Client: Let's begin with the surface this antibody covers on its target, a PilZ domain-containing protein from Bradyrhizobium. It is a patch of strands and loops that mixes arginines with small and greasy residues. The binder is an Fv, so there are two chains, which I'll mark H: and L:, each numbered straight through from its first residue.

Target sequence: MNNRIGERHEVLQAGTISFRGSAFDCTIHNISIGGANLEVGNGLKIPDSFRLLIDPEFGNRHCHVVWRKERRIGVAFD

Starting design: VH: EVQLVQSGAEVKKPGASVKVSCEASGYTFTSYDYNWVRQATGQGPEWMGWMDPGSGETGYAQKFQGRVTLTGDTSISTAYMELSSLRSEDTAVYYCARSEKDPRTQESYPFDLWGRGTLVTVSS VL: DIVMTQSPSILSASVGDRVTITCRASQTIWDDLAWYQQKPAEAPKLLIYKASTLQSGVPSRFSGSGSGTEFTLTISSLQPDDFGIYYCQQYLFGPFNFGQGTKVEIK

This is the structural model for those sequences.
Amino acid sequence: MNNRIGERHEVLQAGTISFRGSAFDCTIHNISIGGANLEVGNGLKIPDSFRLLIDPEFGNRHCHVVWRKERRIGVAFD
Amino acid sequence: EVQLVQSGAEVKKPGASVKVSCEASGYTFTSYDYNWVRQATGQGPEWMGWMDPGSGETGYAQKFQGRVTLTGDTSISTAYMELSSLRSEDTAVYYCARSEKDPRTQESYPFDLWGRGTLVTVSS
Amino acid sequence: DIVMTQSPSILSASVGDRVTITCRASQTIWDDLAWYQQKPAEAPKLLIYKASTLQSGVPSRFSGSGSGTEFTLTISSLQPDDFGIYYCQQYLFGPFNFGQGTKVEIK
């Protein structure tokens, strides 16, 4: 996460990582039109591609992992 | 023609195991995930689990964890469901159903093709 | 587990009627909802997925709507071939539970 596309906002918002019927809570630390910085729980095996569920009504985006560091995951939206 | 062909009806005693087969034809077996769903007379369908024949990965409903094993044999394009420690309440029709998979998106998909079902009767 | 609840349990209707079946999820599933039709002694048949997308080969009198926790299946003009049991299913989070079913029968 070093070159922003569009405006980024620090939000600390709840999100859900969804893949193949699994669901894991995450915290969205910042988000832009092109990607997001996510925090996940310890020991979770999060795949390189998944759907990020942001808003219970309409907010969901397919994304892929760009980087991983400790409990943080940087993703780009597809 | 595109179809899933299941093995024939089974009659089992309590405590036994059953293994139901589901052979895919008319399409590439490993391009899909395989789901197993059972339905007792007069009841709605009950999802049991899924299996990816390419990777061998599975996911089970907690109710069946420890009693069900889902496998596949890519050489004969066949998925299997084995249910152990059978009891009378396991009497049902057992269906296999395929769902698309997209390894790029990791989305879940609905079941667009079903086998005709296999009746498993558990009685003493 | 996400619980799917359908209403009504039984619906009596005449050929030509507009029929509406409701499905409620115990938590949001966004639009990861499918509708199936099951006739006696047959496997379920997929009608609609993603809440509102019609499966290929399914007649256009079938439609779906909704998102989040409330969903509907509508048959605009009921035909003789449409009598049977209808199930909704969520496929967002395992276990991929079905509703208990809605039987559509001849009035």
């Amino acid at each position: 996460m070093n070159n922003r596309i569009g405006e980024r906002h620090e939000v600390l918002q709840a999100g859900t990582i969804s893949f193949r019927g699994s669901a894991f809570d995450c915290t969205i630390h910042n988000i832009s039109i092109g990607g997001a910085n996510l925090e996940v729980g310890n020991g979770l095996k999060i795949p390189d591609s998944f759907r990020l569920l942001i808003d219970p009504e309409f907010g969901n985006r397919h994304c892929h992992v760009v980087w991983r560091k400790e409990r943080r995951i940087g993703v780009a939206f597809d | 023609e595109v179809q899933l062909v299941q093995s024939g009806a089974e009659v089992k005693k309590p405590g036994a195991s059953v293994k139901v087969s589901c052979e895919a034809s008319g399409y590439t077996f490993t391009s899909y995930d395989y789901n197993w769903v059972r339905q007792a007379t007069g009841q709605g369908p009950e999802w049991m689990g899924w299996m990816d024949p390419g990777s061998g990965e599975t996911g089970y409903a907690q109710k069946f964890q420890g009693r069900v094993t889902l496998t596949g044999d890519t050489s004969i394009s066949t998925a299997y469901m084995e249910l152990s420690s059978l009891r009378s309440e396991d009497t049902a029709v057992y269906y296999c159903a395929r769902s698309e998979k997209d390894p790029r998106t990791q989305e879940s998909y609905p079941f667009d093709l079903w086998g005709r079902g296999t009746l498993v009767t558990v009685s003493s | 587990d996400i619980v799917m609840t359908q209403s009504p349990s039984i619906l009596s209707a005449s050929v030509g009627d507009r029929v509406t079946i409701t499905c409620r999820a115990s938590q949001t599933i966004w639009d990861d909802l499918a509708w199936y039709q099951q006739k006696p002694a047959e496997a379920p048949k997929l009608l609609i997925y993603k809440a509102s997308t019609l499966q290929s080969g399914v007649p256009s009198r079938f439609s779906g709507s909704g998102s989040g926790t409330e969903f509907t299946l509508t048959i605009s003009s009921l035909q003789p071939d449409d009598f049977g049991i209808y199930y909704c299913q969520q496929y967002l989070f395992g276990p991929f539970n079905f509703g208990q079913g809605t039987k559509v029968e001849i009035k």

What holds the two together at the outset?

Consultant: Every structure and every ranking here comes from computation, not from a binding experiment, so read each verdict as a forecast. In the starting model, the heavy chain gathers acids around target Arg20: H:Asp33 in CDR1, and H:Asp52 and H:Glu57 in CDR2, with H:Trp50 lying against the same arginine. Heavy CDR3 runs along target Phe19, Gly21, Ser49 and His62, and its H:Glu107 pairs with target Arg51. The light chain adds L:Asp32, also paired with Arg51, while L:Trp30, L:Leu92 and L:Phe93 cover the greasy area around target Leu53.

Client: Take L:Asp32Thr first, in light CDR1. The aspartate forms a salt bridge with target Arg51. Would this mutant be predicted to bind less well than the parent sequence?

Consultant: Yes, less well, so the parent stays as it was. The model can't place the threonine with any confidence. The likely reason is charge: threonine is neutral and can't form a salt bridge with Arg51.

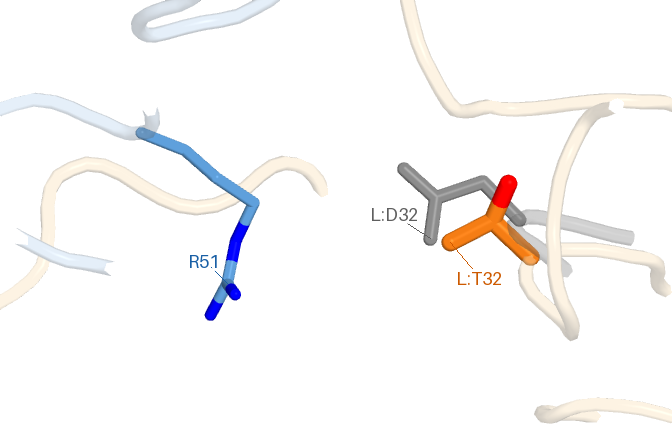
L:Asp32Thr beside target Arg51, with the old side chain in gray, the new one in orange and the target in blue. Dashes in these pictures mark polar contacts in a single prediction; a bond that most other predictions lack is treated as absent in the text.

Client: Now H:Glu57Tyr + L:Asp32Phe. The glutamate pairs with target Arg20 and the aspartate with target Arg51. If both mutations were made, would you expect a stronger or weaker binder?

Consultant: Neither; the prediction is comparable to before, and the parent is kept. H:Tyr57 finds no lasting partner, but L:Phe32 lies against Arg51. Elsewhere, H:Lys101 settles on Arg20, while H:Glu107 loses its hydrogen bond to target His62. An aromatic ring can stack on arginine, which may partly make up for the lost charge at L:32.

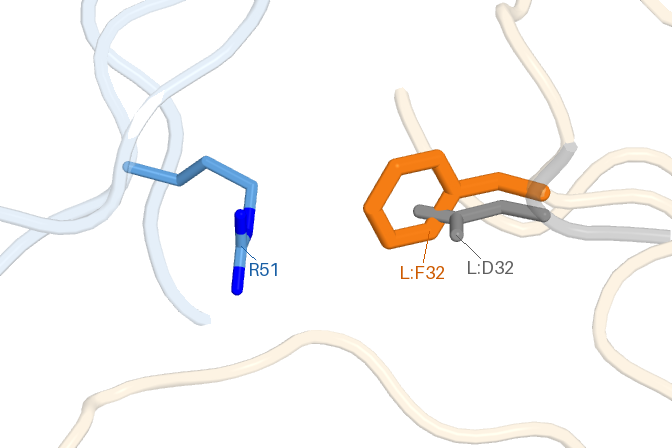
L:Asp32Phe beside target Arg51.

Client: Next is H:Ser108Asp + L:Asp32Thr. The serine, in heavy CDR3, hydrogen-bonds through its side chain to the backbone of target Gly21, and L:Asp32 still holds Arg51. What's the predicted verdict?

Consultant: Unfavourable, with weaker predicted binding, so neither mutation is carried forward. Neither new side chain gets a reliable position. Losing the negative charge at L:32 probably contributes, as L:Asp32Thr is also predicted to be worse alone. What H:Ser108Asp adds can't be separated out.

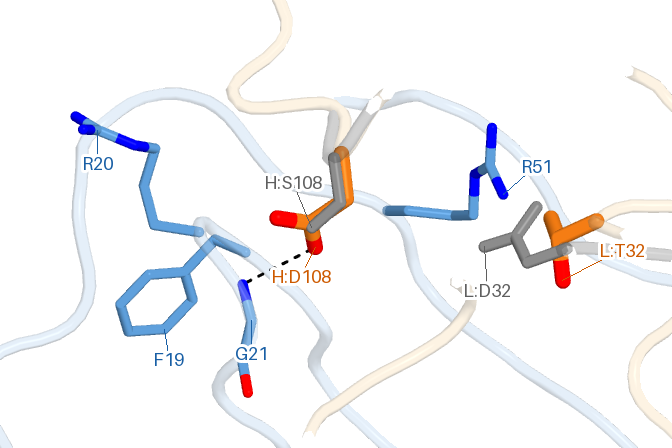
H:Ser108Asp and L:Asp32Thr, with target Phe19, Arg20, Gly21 and Arg51.

Client: H:Glu107Leu, then. That glutamate, in heavy CDR3, has a salt bridge with target Arg51 and both a hydrogen bond to and packing against target His62. Does leucine strengthen the predicted hold on the target?

Consultant: No, predicted binding gets weaker, and the parent stands. The leucine has no dependable placement in the model. Its side chain can neither carry a charge nor hydrogen-bond, so it probably can't replace what glutamate gives to Arg51 and His62.

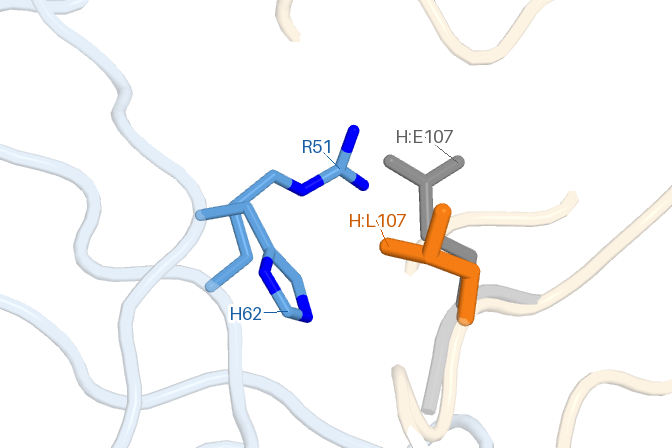
H:Glu107Leu near target Arg51 and His62.

Client: I'm deciding whether to order L:Gly94Arg. This glycine, in light CDR3, shares a backbone-to-backbone hydrogen bond with target Gly21. Is the mutant predicted to bind better or worse than the parent?

Consultant: Better, so L:Arg94 joins the parent sequence. The backbone bond survives, and the arginine side chain also lies against Gly21 and hydrogen-bonds to target Ser22. Glycine has no side chain to offer, so these additions are a plausible source of the gain. They outweigh some losses in the model, including the salt bridge between H:Glu57 and Arg20.

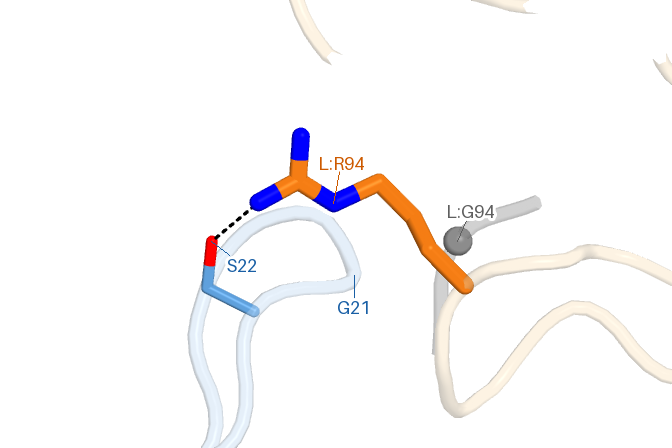
L:Gly94Arg alongside target Gly21 and Ser22.

Client: On that new parent, consider H:Glu107Gln + L:Phe93Leu. The glutamate pairs with target Arg51; the phenylalanine, in light CDR3, covers target Thr16, Ala23 and Leu53. Would this mutant be predicted to bind less well?

Consultant: No, about as well, and the parent is unchanged. H:Gln107 rests against Arg51 and His62 and hydrogen-bonds to His62, while L:Leu93 keeps only Ala23. Glutamine is neutral but still polar, which may be why it is tolerated where leucine wasn't.

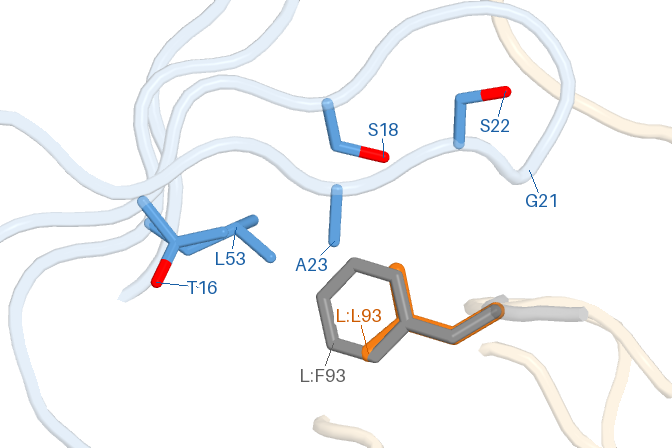
L:Phe93Leu among target Thr16, Ser18, Gly21, Ser22, Ala23 and Leu53.

Client: And L:Phe93Leu by itself, giving up the same ring against Thr16, Ala23 and Leu53? Would you predict a stronger or weaker binder?

Consultant: Neither; it is comparable to before, and the parent keeps its phenylalanine. The leucine again touches only Ala23 to any extent, and H:Asp52 regains packing against Arg20. Leucine is still greasy, so the smaller side chain probably suits this nonpolar spot well enough.

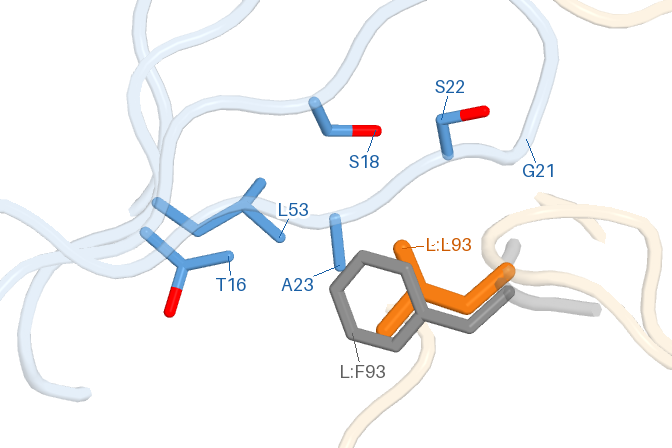
L:Phe93Leu alone, with target Thr16, Ser18, Gly21, Ser22, Ala23 and Leu53.

Client: Let's turn to H:Gln106Trp + L:Trp30Phe. The glutamine, in heavy CDR3, lies against target Phe19, Arg20 and Ser49 and has a backbone-to-backbone bond with Arg20. The light CDR1 tryptophan spreads over target Leu53, Asp55, Pro56, Gly59 and Asn60. What's the predicted verdict?

Consultant: Neutral: predicted binding is unchanged, and so is the parent. H:Trp106 keeps the backbone bond and covers Phe19, Arg20 and Pro47. L:Phe30 reaches only Leu53 and Gly59. Perhaps the larger ring on the heavy chain offsets the smaller one on the light chain, but the pair doesn't let us test that.

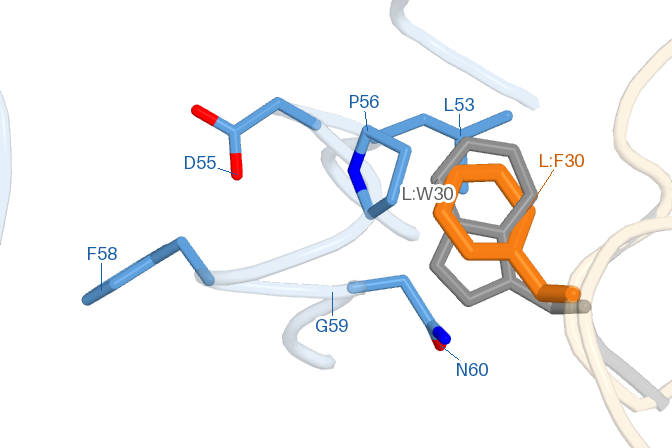
L:Trp30Phe with target Leu53, Asp55, Pro56, Phe58, Gly59 and Asn60.

Client: H:Asp33Trp + L:Leu92Asp now. The heavy CDR1 aspartate has a salt bridge with target Arg20, and the light CDR3 leucine sits on target Leu53. Does this pair strengthen the predicted hold?

Consultant: No, predicted binding gets much weaker, and the parent remains. Neither replacement can be placed with confidence. The pair removes a negative charge facing an arginine and puts one beside a greasy leucine, a probable mismatch on both counts, though the blame can't be divided.

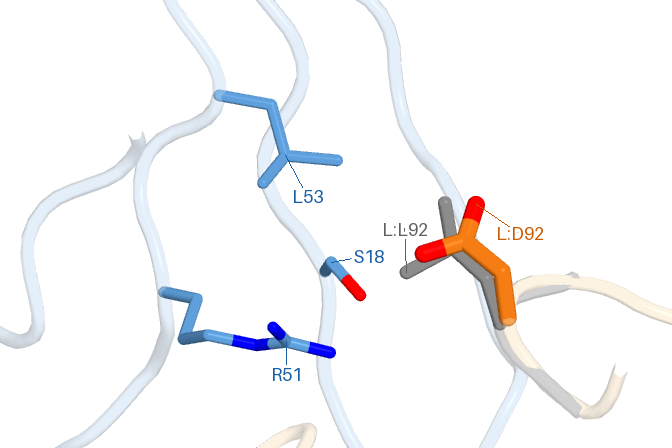
L:Leu92Asp laid onto the earlier design's pose, with target Ser18, Arg51 and Leu53.

Client: Should I order H:Lys101Arg + L:Asp32Pro? The lysine, in heavy CDR3, only grazes target Arg20, while L:Asp32 has its salt bridge with Arg51. Better or worse than the parent, by prediction?

Consultant: Worse; predicted binding drops and the parent stays. H:Arg101 sits near Arg20, positive beside positive, and L:Pro32 makes no stable contact. Proline can't supply the charge that Arg51 had been paired with, which is a likely part of the loss.

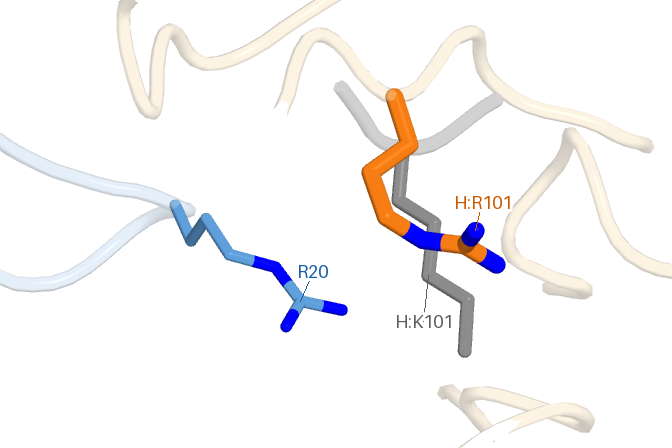
H:Lys101Arg near target Arg20.

Client: Here are two neighbours in heavy CDR3: H:Thr105Trp + H:Gln106Trp. The threonine just grazes target Phe50 and His62; the glutamine covers Phe19, Arg20 and Ser49 and bonds backbone to backbone with Arg20. Would the double mutant be predicted to bind less well?

Consultant: No, it is predicted to bind better, so both tryptophans enter the parent. H:Trp105 now covers Phe19, Arg20 and Pro47. H:Trp106 reaches Ser49, Phe50, His62, Cys63 and Asp78, and its side chain hydrogen-bonds to the backbone of Cys63. Two large aromatic surfaces probably bury more of the target than the old pair did. The salt bridge from H:Glu107 to Arg51 drops out of this model, yet the ranking still rises.

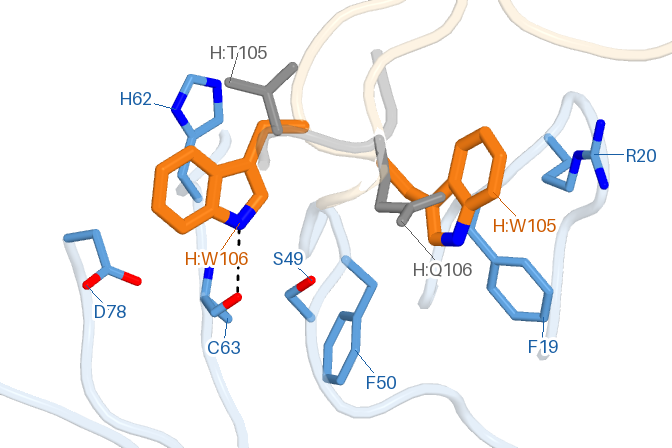
H:Thr105Trp and H:Gln106Trp, the old binder laid onto the new pose, with target Phe19, Arg20, Ser49, Phe50, His62, Cys63 and Asp78.

Client: With the tryptophans in place, what about H:Asp52Glu in heavy CDR2? The aspartate packs against target Arg20 and forms a salt bridge with it. Would you predict a stronger or weaker binder?

Consultant: Neither; comparable to before, and the parent keeps aspartate. H:Glu52 makes only slight contact with Arg20. The negative charge is retained, which may help, but the contacts themselves don't explain why losing the salt bridge costs nothing.

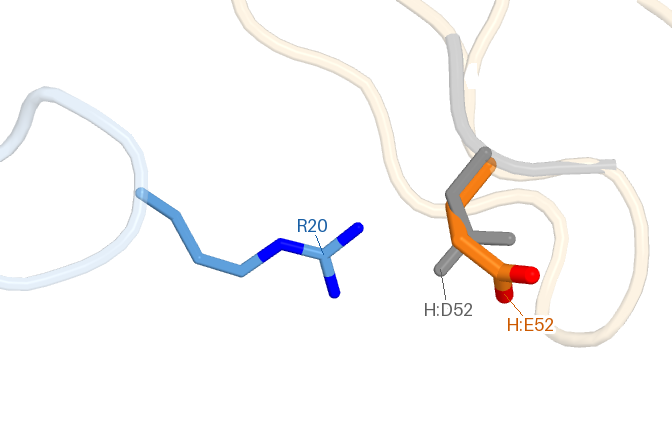
H:Asp52Glu facing target Arg20.

Client: Back to light CDR3 for L:Phe93Lys + L:Phe96Tyr. The first phenylalanine lies against target Ser22, Ala23 and Leu53, the second against Gly21. What's the predicted verdict?

Consultant: Favourable: predicted binding improves, and both mutations are carried forward. L:Lys93 keeps only Ala23, and L:Tyr96 stays on Gly21. H:Glu107 also recovers its salt bridge with Arg51, while L:Trp30 lets go of Gly59. The direct contacts don't account for the gain, and the two mutations can't be credited separately.

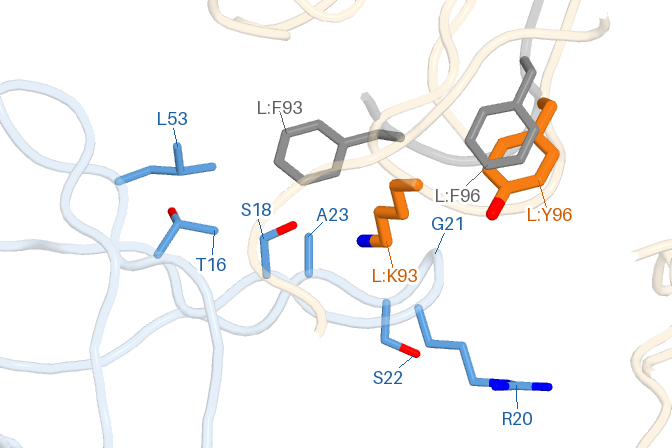
L:Phe93Lys and L:Phe96Tyr, with target Thr16, Ser18, Arg20, Gly21, Ser22, Ala23 and Leu53.

Client: On this parent, H:Asp52Asn + L:Leu92Gly. The aspartate packs against and pairs with target Arg20; the leucine lightly touches several residues, among them Ala23, Arg51 and Leu53. Does the pair strengthen the predicted hold?

Consultant: No, predicted binding becomes far weaker, and the parent is retained. The model gives neither new residue a trustworthy position. Asparagine lacks the charge for a salt bridge and glycine lacks a side chain altogether, so either loss, or both, could be responsible.

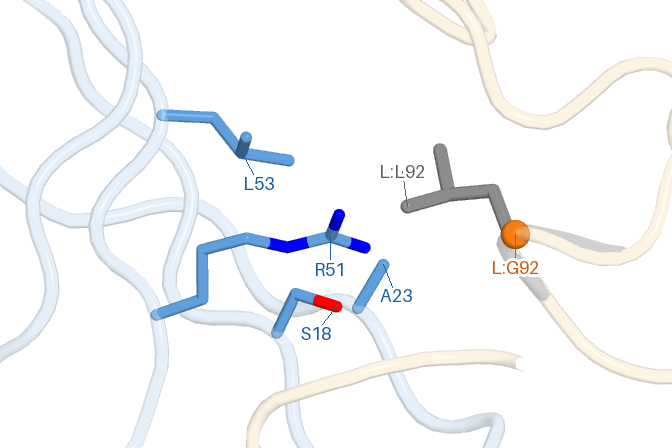
L:Leu92Gly laid onto the earlier design's pose, with target Ser18, Ala23, Arg51 and Leu53.

Client: I'm considering an order for H:Ser55Asn + L:Asp32Ile. The heavy CDR2 serine has only a faint contact with target Arg20; L:Asp32 pairs with Arg51. Better or worse, by prediction?

Consultant: Worse; predicted binding falls and the parent holds. H:Asn55 touches Arg20 as faintly as serine did, and L:Ile32 makes only light contact with Arg51 and Leu53. H:Trp105 also shifts from Phe19 and Arg20 towards Ser49, His62 and Asp78. The lost charge opposite Arg51 is the likelier cause, though the pairing leaves some doubt.

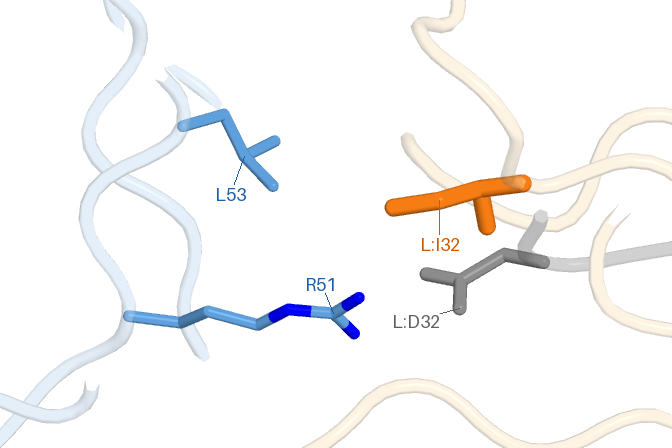
L:Asp32Ile near target Arg51 and Leu53.

Client: Now H:Trp106Tyr + L:Arg94Gly. The tryptophan covers target Phe50, His62 and Asp78 and bonds to the backbone of Cys63. The arginine lies on Gly21 and hydrogen-bonds to Ser22 and the backbone of Arg20, besides the backbone bond with Gly21. Would this mutant be predicted to bind less well?

Consultant: Yes, less well, so the parent keeps both residues. H:Tyr106 sits against Phe19, Arg20 and Pro47 instead, and L:Gly94 retains only the backbone bond with Gly21. Losing the arginine side chain probably hurts, but the tyrosine may share the blame.

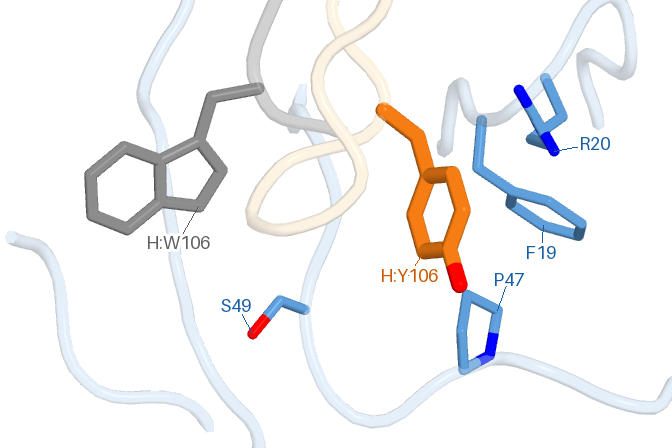
H:Trp106Tyr, the old binder laid onto the new pose, with target Phe19, Arg20, Pro47 and Ser49.

Client: And L:Leu92Phe, where the leucine has those light contacts around Ala23, Arg51 and Leu53? Would it be a stronger or weaker binder, by prediction?

Consultant: Neither; it is comparable to before, and leucine stays. The phenylalanine packs against Ala23 and Leu53. Both side chains are nonpolar, which probably explains why the swap is tolerated, but the fuller contact brings no predicted gain.

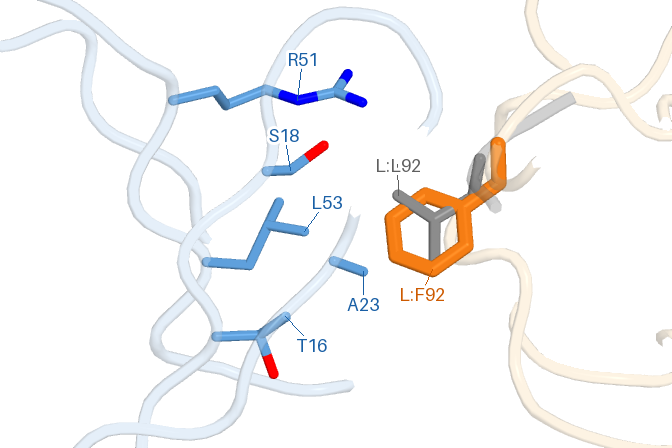
L:Leu92Phe with target Thr16, Ser18, Ala23, Arg51 and Leu53.

Client: So which sequence comes out on top?

Consultant: The parent we end with, carrying H:Thr105Trp, H:Gln106Trp, L:Phe93Lys, L:Gly94Arg and L:Phe96Tyr. It is predicted to be far better than the starting design, though its modelled interface earns only moderate confidence.

Best design: VH: EVQLVQSGAEVKKPGASVKVSCEASGYTFTSYDYNWVRQATGQGPEWMGWMDPGSGETGYAQKFQGRVTLTGDTSISTAYMELSSLRSEDTAVYYCARSEKDPRWWESYPFDLWGRGTLVTVSS VL: DIVMTQSPSILSASVGDRVTITCRASQTIWDDLAWYQQKPAEAPKLLIYKASTLQSGVPSRFSGSGSGTEFTLTISSLQPDDFGIYYCQQYLKRPYNFGQGTKVEIK

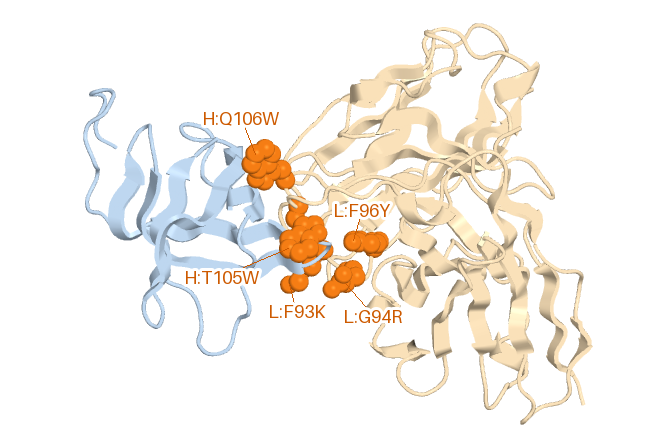
The whole final complex, target in pale blue and binder in pale orange, with the side chains that differ from the start as orange spheres.

Client: What does this target want from a binder, then?

Consultant: The predictions favor matching its two arginines first. Arg20 faces acids at H:33, H:52 and H:57. Glutamate serves about as well as aspartate at H:52, while losing the acid at H:33 or H:52 appears only in pairs that fare far worse. H:57 looks more forgiving, since tyrosine there came with no net loss. For Arg51, keep aspartate at L:32: threonine is worse alone, proline and isoleucine are worse in pairs, and only phenylalanine, also in a pair, holds level. At H:107, favor glutamate, with glutamine a possible stand-in, and avoid leucine.

Next come the surfaces between and around those charges. Large aromatics at H:105 and H:106 are favored together; tryptophan at H:106 without its partner showed no net gain, though L:Trp30Phe came with it. At L:94, a long polar arginine is the clearest single improvement. L:92 should stay nonpolar and filled, as leucine or phenylalanine, because aspartate and glycine both appear in far worse pairs. L:93 is tolerant: leucine matches phenylalanine, and lysine is favored alongside tyrosine at L:96, with the credit between those two unsettled.